# Reading a minibinder interface on a Toprim domain

The target is a Toprim domain-containing protein from Candidatus Woesearchaeota, possibly just one domain of it: MVAVEDKVFVEDALMRLRDSGMLVIVEGPKDEVALRALGIERVVHLRGNLVLFSEQVAAVADEVALLTDLDAEGKKLYGQLSQHLSRNGVRVDNKFRNVLFRHSTLRQIEGMVGYLGRNATD

The starting binder has 89 residues: HSRYRDGSEEEVLEFVEDKLENSSGGRWLKFPFVYEGFLLGIKVSGYSVSYAALDANNFFKVELDGRDKEEALKAFKENLELVREAAAQ

The site on the target combines nonpolar residues, including Leu23, Val57, Ala59 and Val60, with charged ones, including Arg42, Arg47, Asp62 and Glu63. Every structure and binding outcome here is a computed prediction, untested by experiment.

Each variant is made from the best design so far, called the current lead, and compared with it. All replacements are in the binder.

## D55E

Q: D55E: keep or toss, judging by predicted binding?

A: Either; predicted binding hardly moves, so the current lead stays. Binder Asp55, in the third strand, hydrogen-bonds through its backbone to target Arg47. The longer glutamate keeps the charge but has no lasting contact, which suggests this particular bond is dispensable.

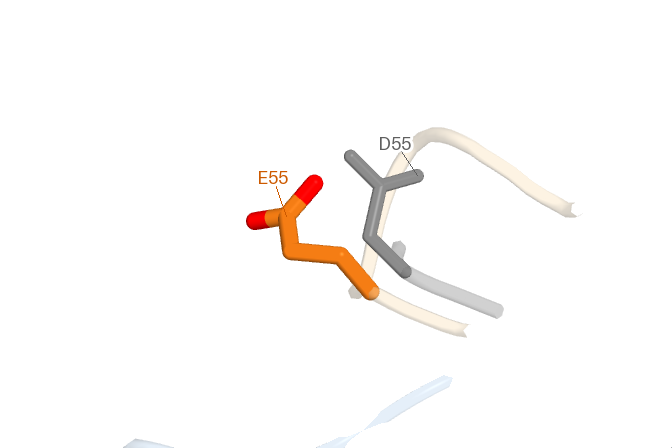
D55E, with no target residue near enough to draw; close-ups show old side chains in gray, new ones in orange and target residues in blue. Throughout, dashed lines are the polar contacts of just the one model drawn; the text goes by what most predictions agree on, which may be fewer bonds.

## L54E

Q: Is the L54E variant predicted to bind the target more strongly?

A: No, it is predicted to bind far more weakly and is dropped. Binder Leu54, in the third strand, rests against target Val60. With glutamate, the model finds no reliable docking, probably because a charge is costly to bury against a nonpolar surface.

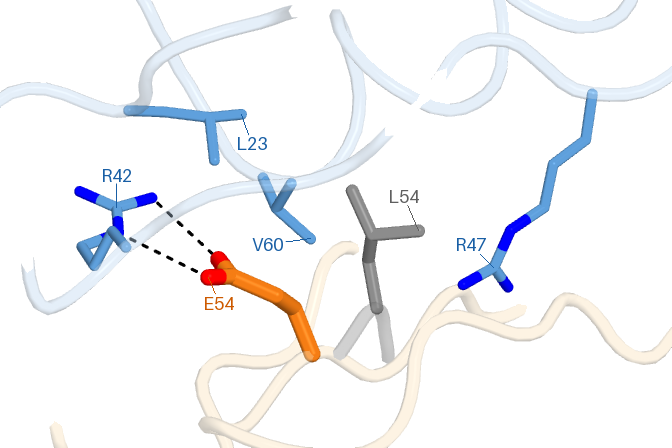
L54E with target Leu23, Arg42, Arg47 and Val60.

## R3I + L39I

Q: Does R3I + L39I weaken or strengthen the predicted grip?

A: It weakens the modelled grip, and the current lead stays. Binder Arg3, in the opening loop, only grazes target Ser20, while Leu39 in the second strand lies against target Leu23, Arg42 and Val60. The variant's placement is uncertain. Isoleucine branches closer to the backbone and may fit that patch poorly, but losing the arginine could also matter.

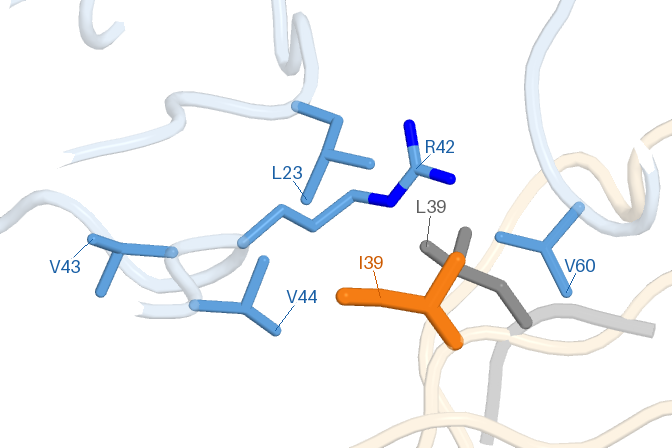
L39I with target Leu23, Arg42, Val43, Val44 and Val60.

## D65N + L82M

Q: Does D65N + L82M make the binder less effective in the model?

A: No, it is predicted to be about equally effective, and neither replacement is kept here. Binder positions 65, in a loop, and 82, in the second helix, have no steady hold on the target before or after. Both replacements roughly preserve size.

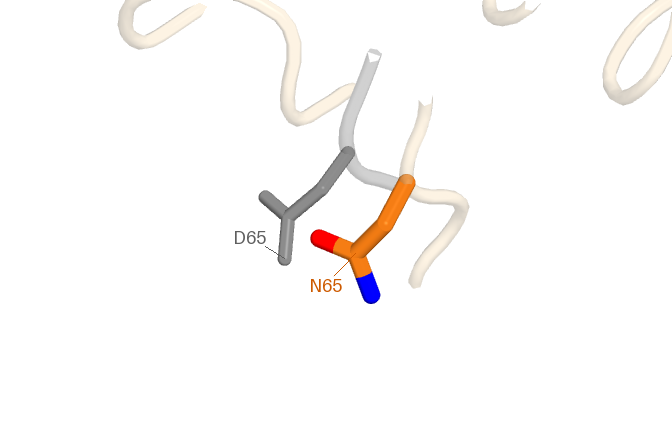
D65N, with no target residue close enough to show.

## S2P + F59L

Q: Is the S2P + F59L variant expected to hold on as well as before?

A: Yes, about as well in the prediction, so the current lead stands. At binder loop position 2, proline brushes target Asp19 just as serine does. In the fourth strand, Leu59 takes over Phe59's contact with target Gln56, so that contact does not seem to need an aromatic ring.

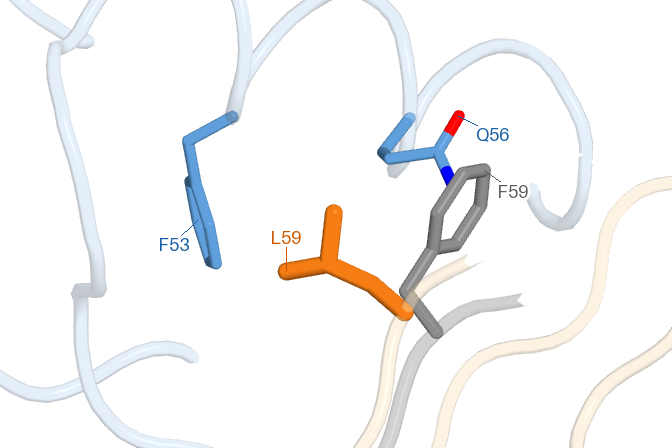
F59L with target Phe53 and Gln56.

## A52I

Q: A52I: keep or toss, going by the model?

A: Toss; predicted binding worsens. Binder Ala52, in the third strand, lightly touches target Ala59 and Val60, and the isoleucine variant cannot be placed with confidence. There may be too little room for a branched side chain, even a nonpolar one.

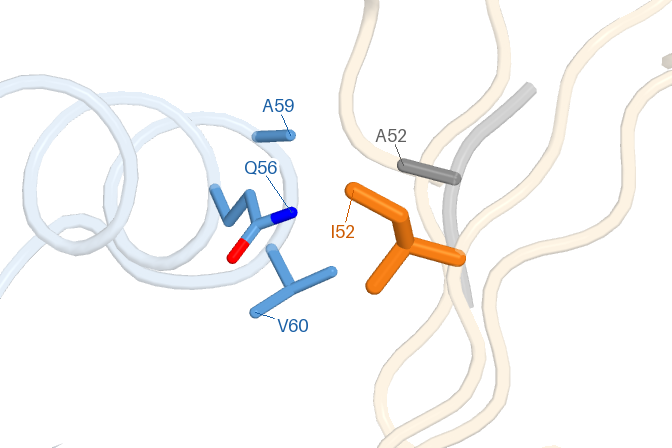
A52I with target Gln56, Ala59 and Val60.

## Y47N

Q: Is the Y47N variant predicted to bind more strongly?

A: Yes, it is predicted to bind far more strongly and becomes the current lead. Neither tyrosine nor asparagine at this binder loop position makes steady contact with the target, so contacts do not explain the gain. Asparagine often suits turns and might favor a useful loop shape.

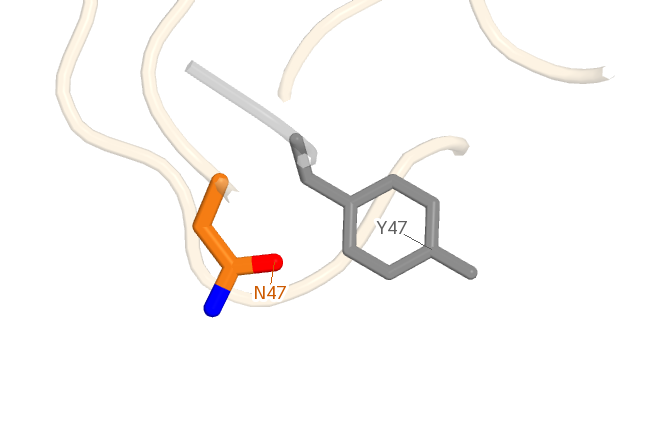
Y47N, with no target residue within drawing range.

## G46K + G66S

Q: Would G46K + G66S loosen or tighten the modelled grip?

A: It tightens the predicted grip, and both replacements enter the current lead. These binder loop positions have no lasting target contact in either form, but binder Leu54 now also meets target Val57. Replacing flexible glycines may steady the fold, though neither replacement can be credited alone.

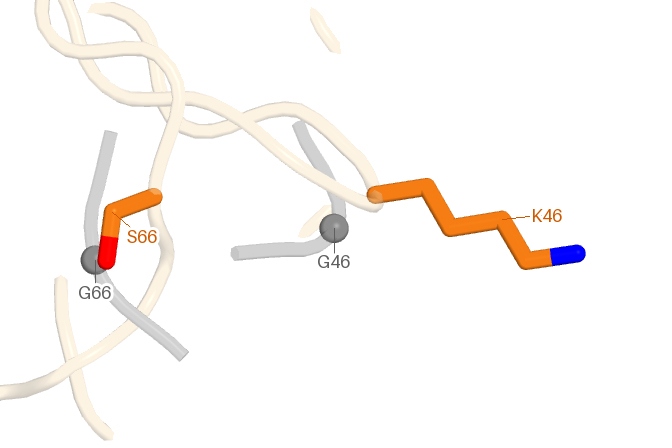
G46K + G66S, with no target residue nearby to draw.

## N58W + F59T

Q: Does N58W + F59T render the binder less effective, as computed?

A: Yes, it is predicted to be much less effective and is discarded. In the binder's fourth strand, Asn58 forms a backbone hydrogen bond to target Arg47, which the bulky tryptophan merely skims. The small Thr59 loses Phe59's contact with target Gln56.

Binder Leu54 also trades target Val57 for Leu23, and the backbone bonds from binder Tyr4 to target Arg42 and binder Asp55 to target Arg47 disappear. The pair seems to shift the wider interface.

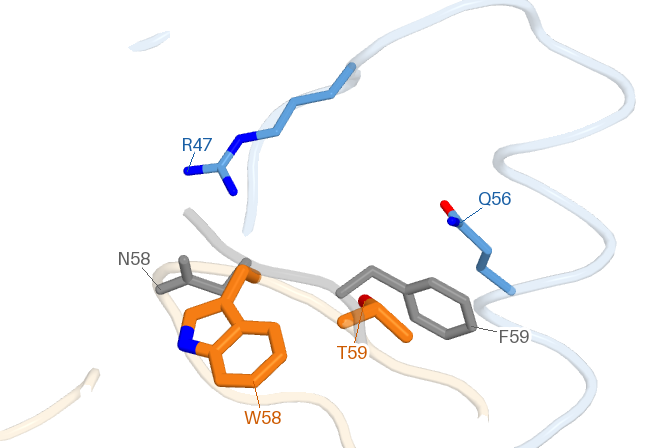
N58W + F59T with target Arg47 and Gln56.

## Y4D + L40E

Q: Does the Y4D + L40E variant still hold on as well in the prediction?

A: No, its predicted hold is far poorer, and it is rejected. Binder Tyr4, in the opening loop, bonds through its backbone to target Arg42, while Leu40 in the second strand just reaches target Val60. No dependable arrangement emerges with the acidic pair. Aspartate might seem a natural partner for arginine, but it removes a large ring, and glutamate brings charge near a nonpolar residue. Either could be responsible.

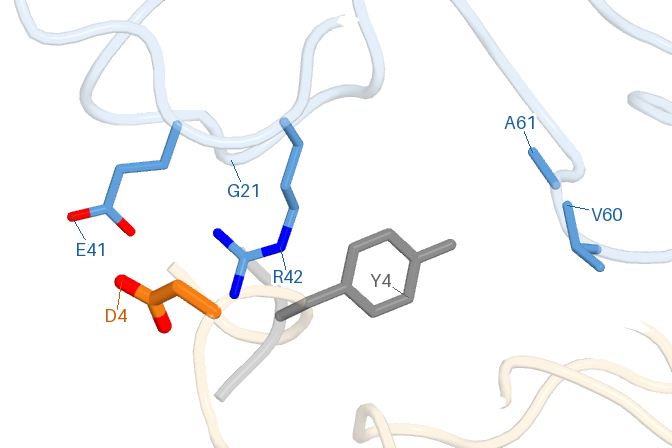
Y4D, laid onto the earlier design's pose, with target Gly21, Glu41, Arg42 and Val60.

## F33L + L82M

Q: F33L + L82M: keep or toss, for predicted binding?

A: Keep; predicted binding improves, making this the current lead. Binder positions 33, in the first strand, and 82, in the second helix, stay nonpolar and make no steady target contact. Elsewhere, binder Arg3 gains a salt bridge to target Glu63, while binder Tyr4 loses its backbone bond to target Arg42 but still leans on it.

Internal repacking may reposition the opening loop. L82M made little difference alongside D65N, which hints at F33L without isolating it.

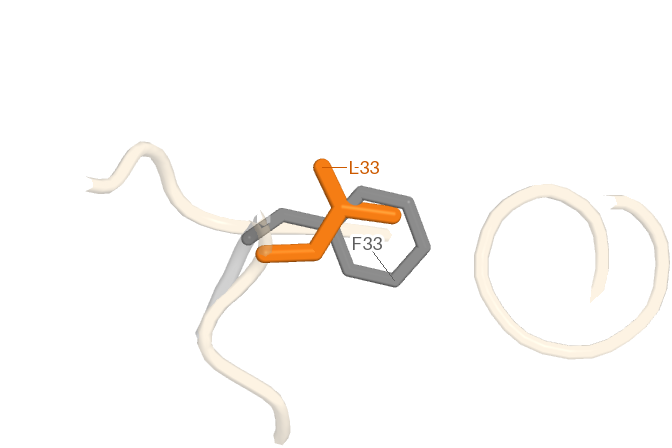
F33L, with no target residue close enough to appear.

## Y4N + F59L

Q: Is the Y4N + F59L variant predicted to bind more tightly?

A: No, it is predicted to bind much more weakly and is set aside. In the current lead, binder Tyr4 lies against target Arg42 and binder Phe59 against target Gln56, whereas the variant has no trustworthy docking. F59L was tolerated in an earlier background, so suspicion falls on Y4N. Asparagine, like aspartate, lacks a broad ring to lay against an arginine.

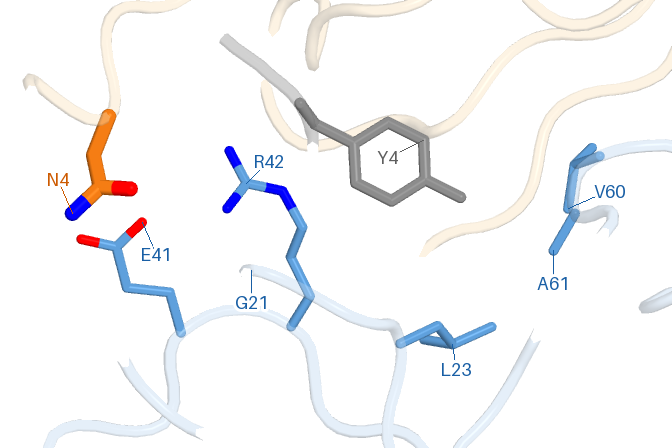
Y4N, superimposed on the earlier design's pose, with target Gly21, Leu23, Arg42 and Val60.

## L29K + A56D

Q: Does L29K + A56D weaken or strengthen the computed grip?

A: It greatly weakens the predicted grip, so the current lead stays. Both are binder loop positions. Lys29 loses Leu29's faint touch on target Ala59. Asp56 keeps Ala56's backbone bond to target Arg47 and gains a salt bridge to target Arg36, but presses against the like-charged target Glu32.

Binder Arg3 also loses target Gly21 and Glu63. Repulsion may offset the new bridge, though L29K could share the blame.

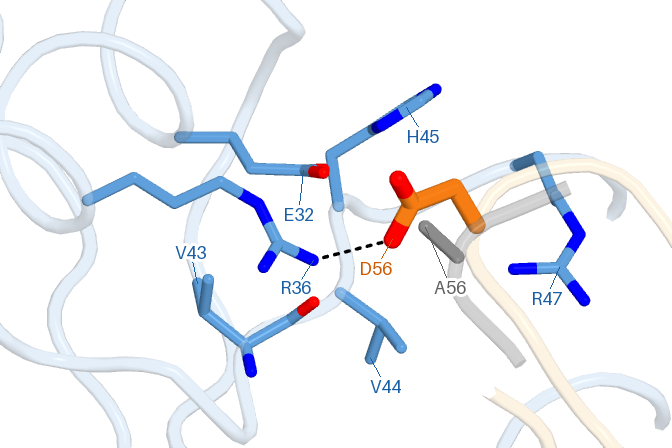
A56D with target Glu32, Arg36, His45 and Arg47.

## S2V + L40P

Q: Is S2V + L40P expected to make the binder less effective?

A: Yes, far less effective in the model, and it is not kept. Binder Ser2 skims target Asp19, Ser20 and Gly21, and binder Leu40 grazes target Val60. The variant's position on the target is unresolved. Proline lacks the backbone hydrogen needed for strand pairing, making L40P the likelier cause, though valine is not tested alone.

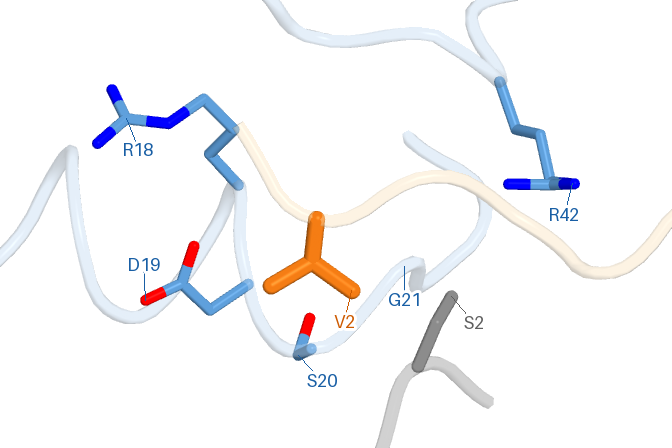
S2V, placed on the earlier design's pose, with target Asp19, Ser20 and Gly21.

## L40F + L54Y

Q: Is the L40F + L54Y variant predicted to hold on as well as the current lead?

A: No, its modelled hold is much worse, and it is dropped. Binder Phe40 lightly touches target Ala59 as well as Val60. Binder Tyr54 keeps Leu54's contacts with target Val57 and Val60, adding Val44 and Gln56.

However, binder Asp55 and Asn58 lose their backbone bonds to target Arg47, and binder Arg3 leaves target Gly21. The larger rings may prop the surfaces apart, so extra contact need not mean a better fit.

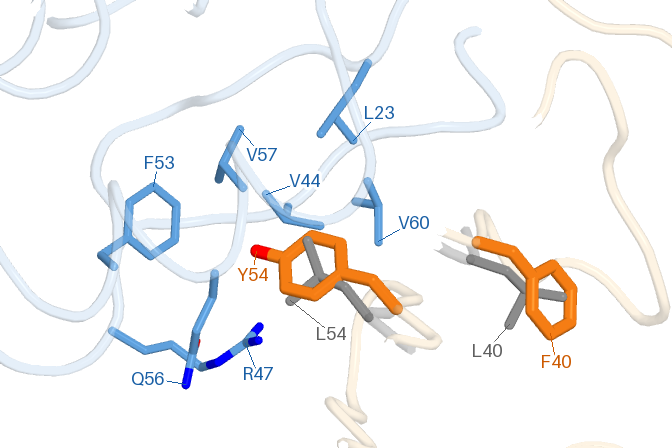
L40F + L54Y with target Val44, Arg47, Gln56, Val57 and Val60.

## L40Q

Q: L40Q: keep or toss, on the predicted evidence?

A: Toss; predicted binding falls sharply. Binder Leu40 only brushes target Val60, yet polar glutamine alone leaves the model without a credible complex. The leucine may support the binder's own fold, which would also fit the losses in the variants carrying glutamate, proline or phenylalanine here.

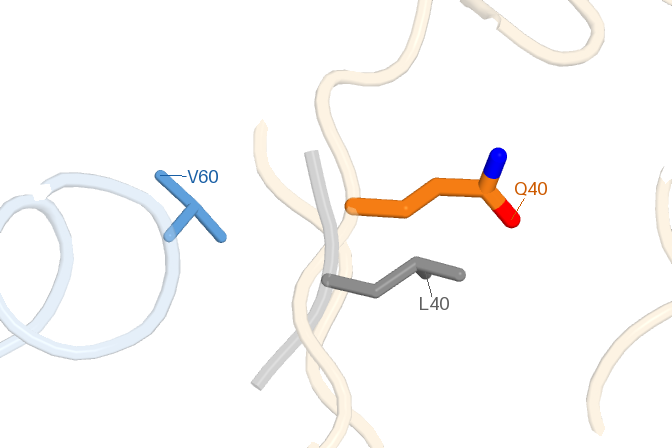
L40Q with target Val60.

## N57K

Q: Is the N57K variant predicted to bind more strongly?

A: No, predicted binding is comparable, and the current lead stays. Binder Asn57, in a loop, skims target His45 and Arg47, while lysine grazes only Arg47. The contact is probably too glancing for the like charges to matter much.

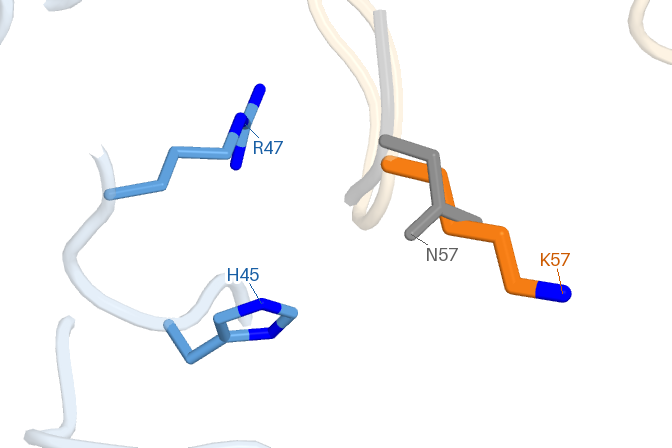
N57K with target His45 and Arg47.

## V34L + L39Y

Q: Does V34L + L39Y loosen or tighten the predicted grip?

A: It loosens the modelled grip and is discarded. Binder Val34, in the first strand, sits against target Arg42, which leucine hardly reaches. Binder Tyr39 keeps Leu39's contacts with target Leu23 and Val60 and adds Arg42.

Binder Tyr4 regains its backbone bond to target Arg42, but binder Arg3 loses its backbone bond to target Ser20, its contact with Gly21 and its bridge to Glu63. Added bulk from either replacement may displace the opening loop.

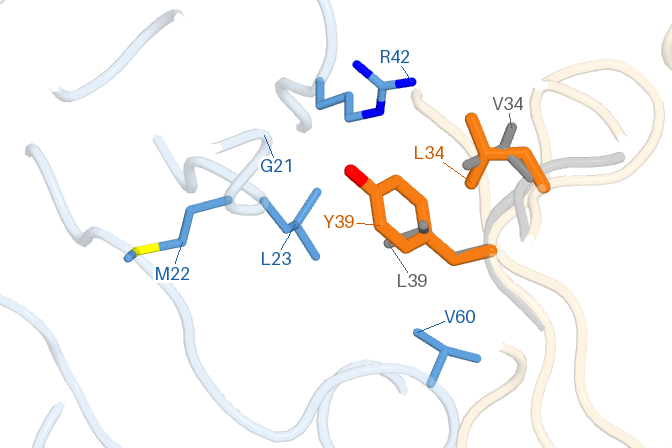
V34L + L39Y with target Gly21, Met22, Leu23, Arg42 and Val60.

## What this target wants from a binder

The best design carries F33L + G46K + Y47N + G66S + L82M: HSRYRDGSEEEVLEFVEDKLENSSGGRWLKFPLVYEGFLLGIKVSKNSVSYAALDANNFFKVELDSRDKEEALKAFKENLEMVREAAAQ

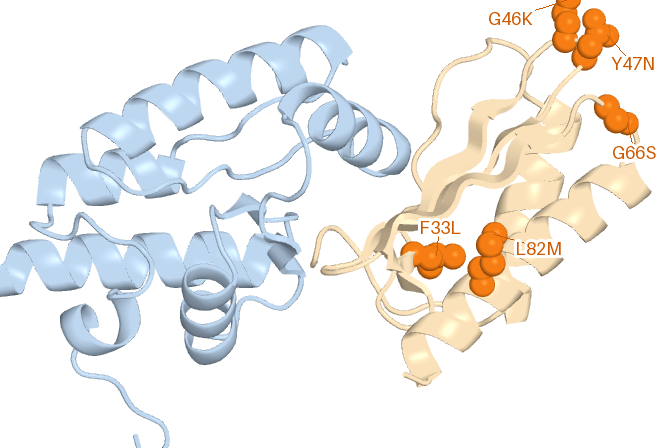
The whole final complex, with the target pale blue, the binder pale orange and side chains that differ from the start as orange spheres.

Its interface is confidently modelled, and it is predicted to bind far better than the start. None of its replacements steadily touches the target, so their benefit is presumably indirect.

The predictions favor moderately sized nonpolar side chains at the center: binder Leu39 against target Leu23 and Val60, and binder Leu54 against target Val57 and Val60. Nearby, they favor a small residue at binder position 52 and leucine at 40. Binder Tyr4 and Val34 cover target Arg42, while phenylalanine, or apparently leucine, at binder position 59 meets target Gln56.

Polar contacts surround this center. Binder Arg3 bridges to target Glu63, and the backbones of binder Asp55, Ala56 and Asn58 bond to target Arg47. Binder Lys30 bridges to target Asp62 and bonds to the backbone of target Ala58, and binder Trp28 rests on target Ala59, though neither binder residue is varied here.

The predictions argue against charge at binder position 54, polarity at 40 and extra bulk at 52. Less certainly, because the evidence comes from paired replacements, they disfavor small polar residues at 4, proline at 40, larger rings at 39, 40, 54 or 58, and an acid beside target Glu32.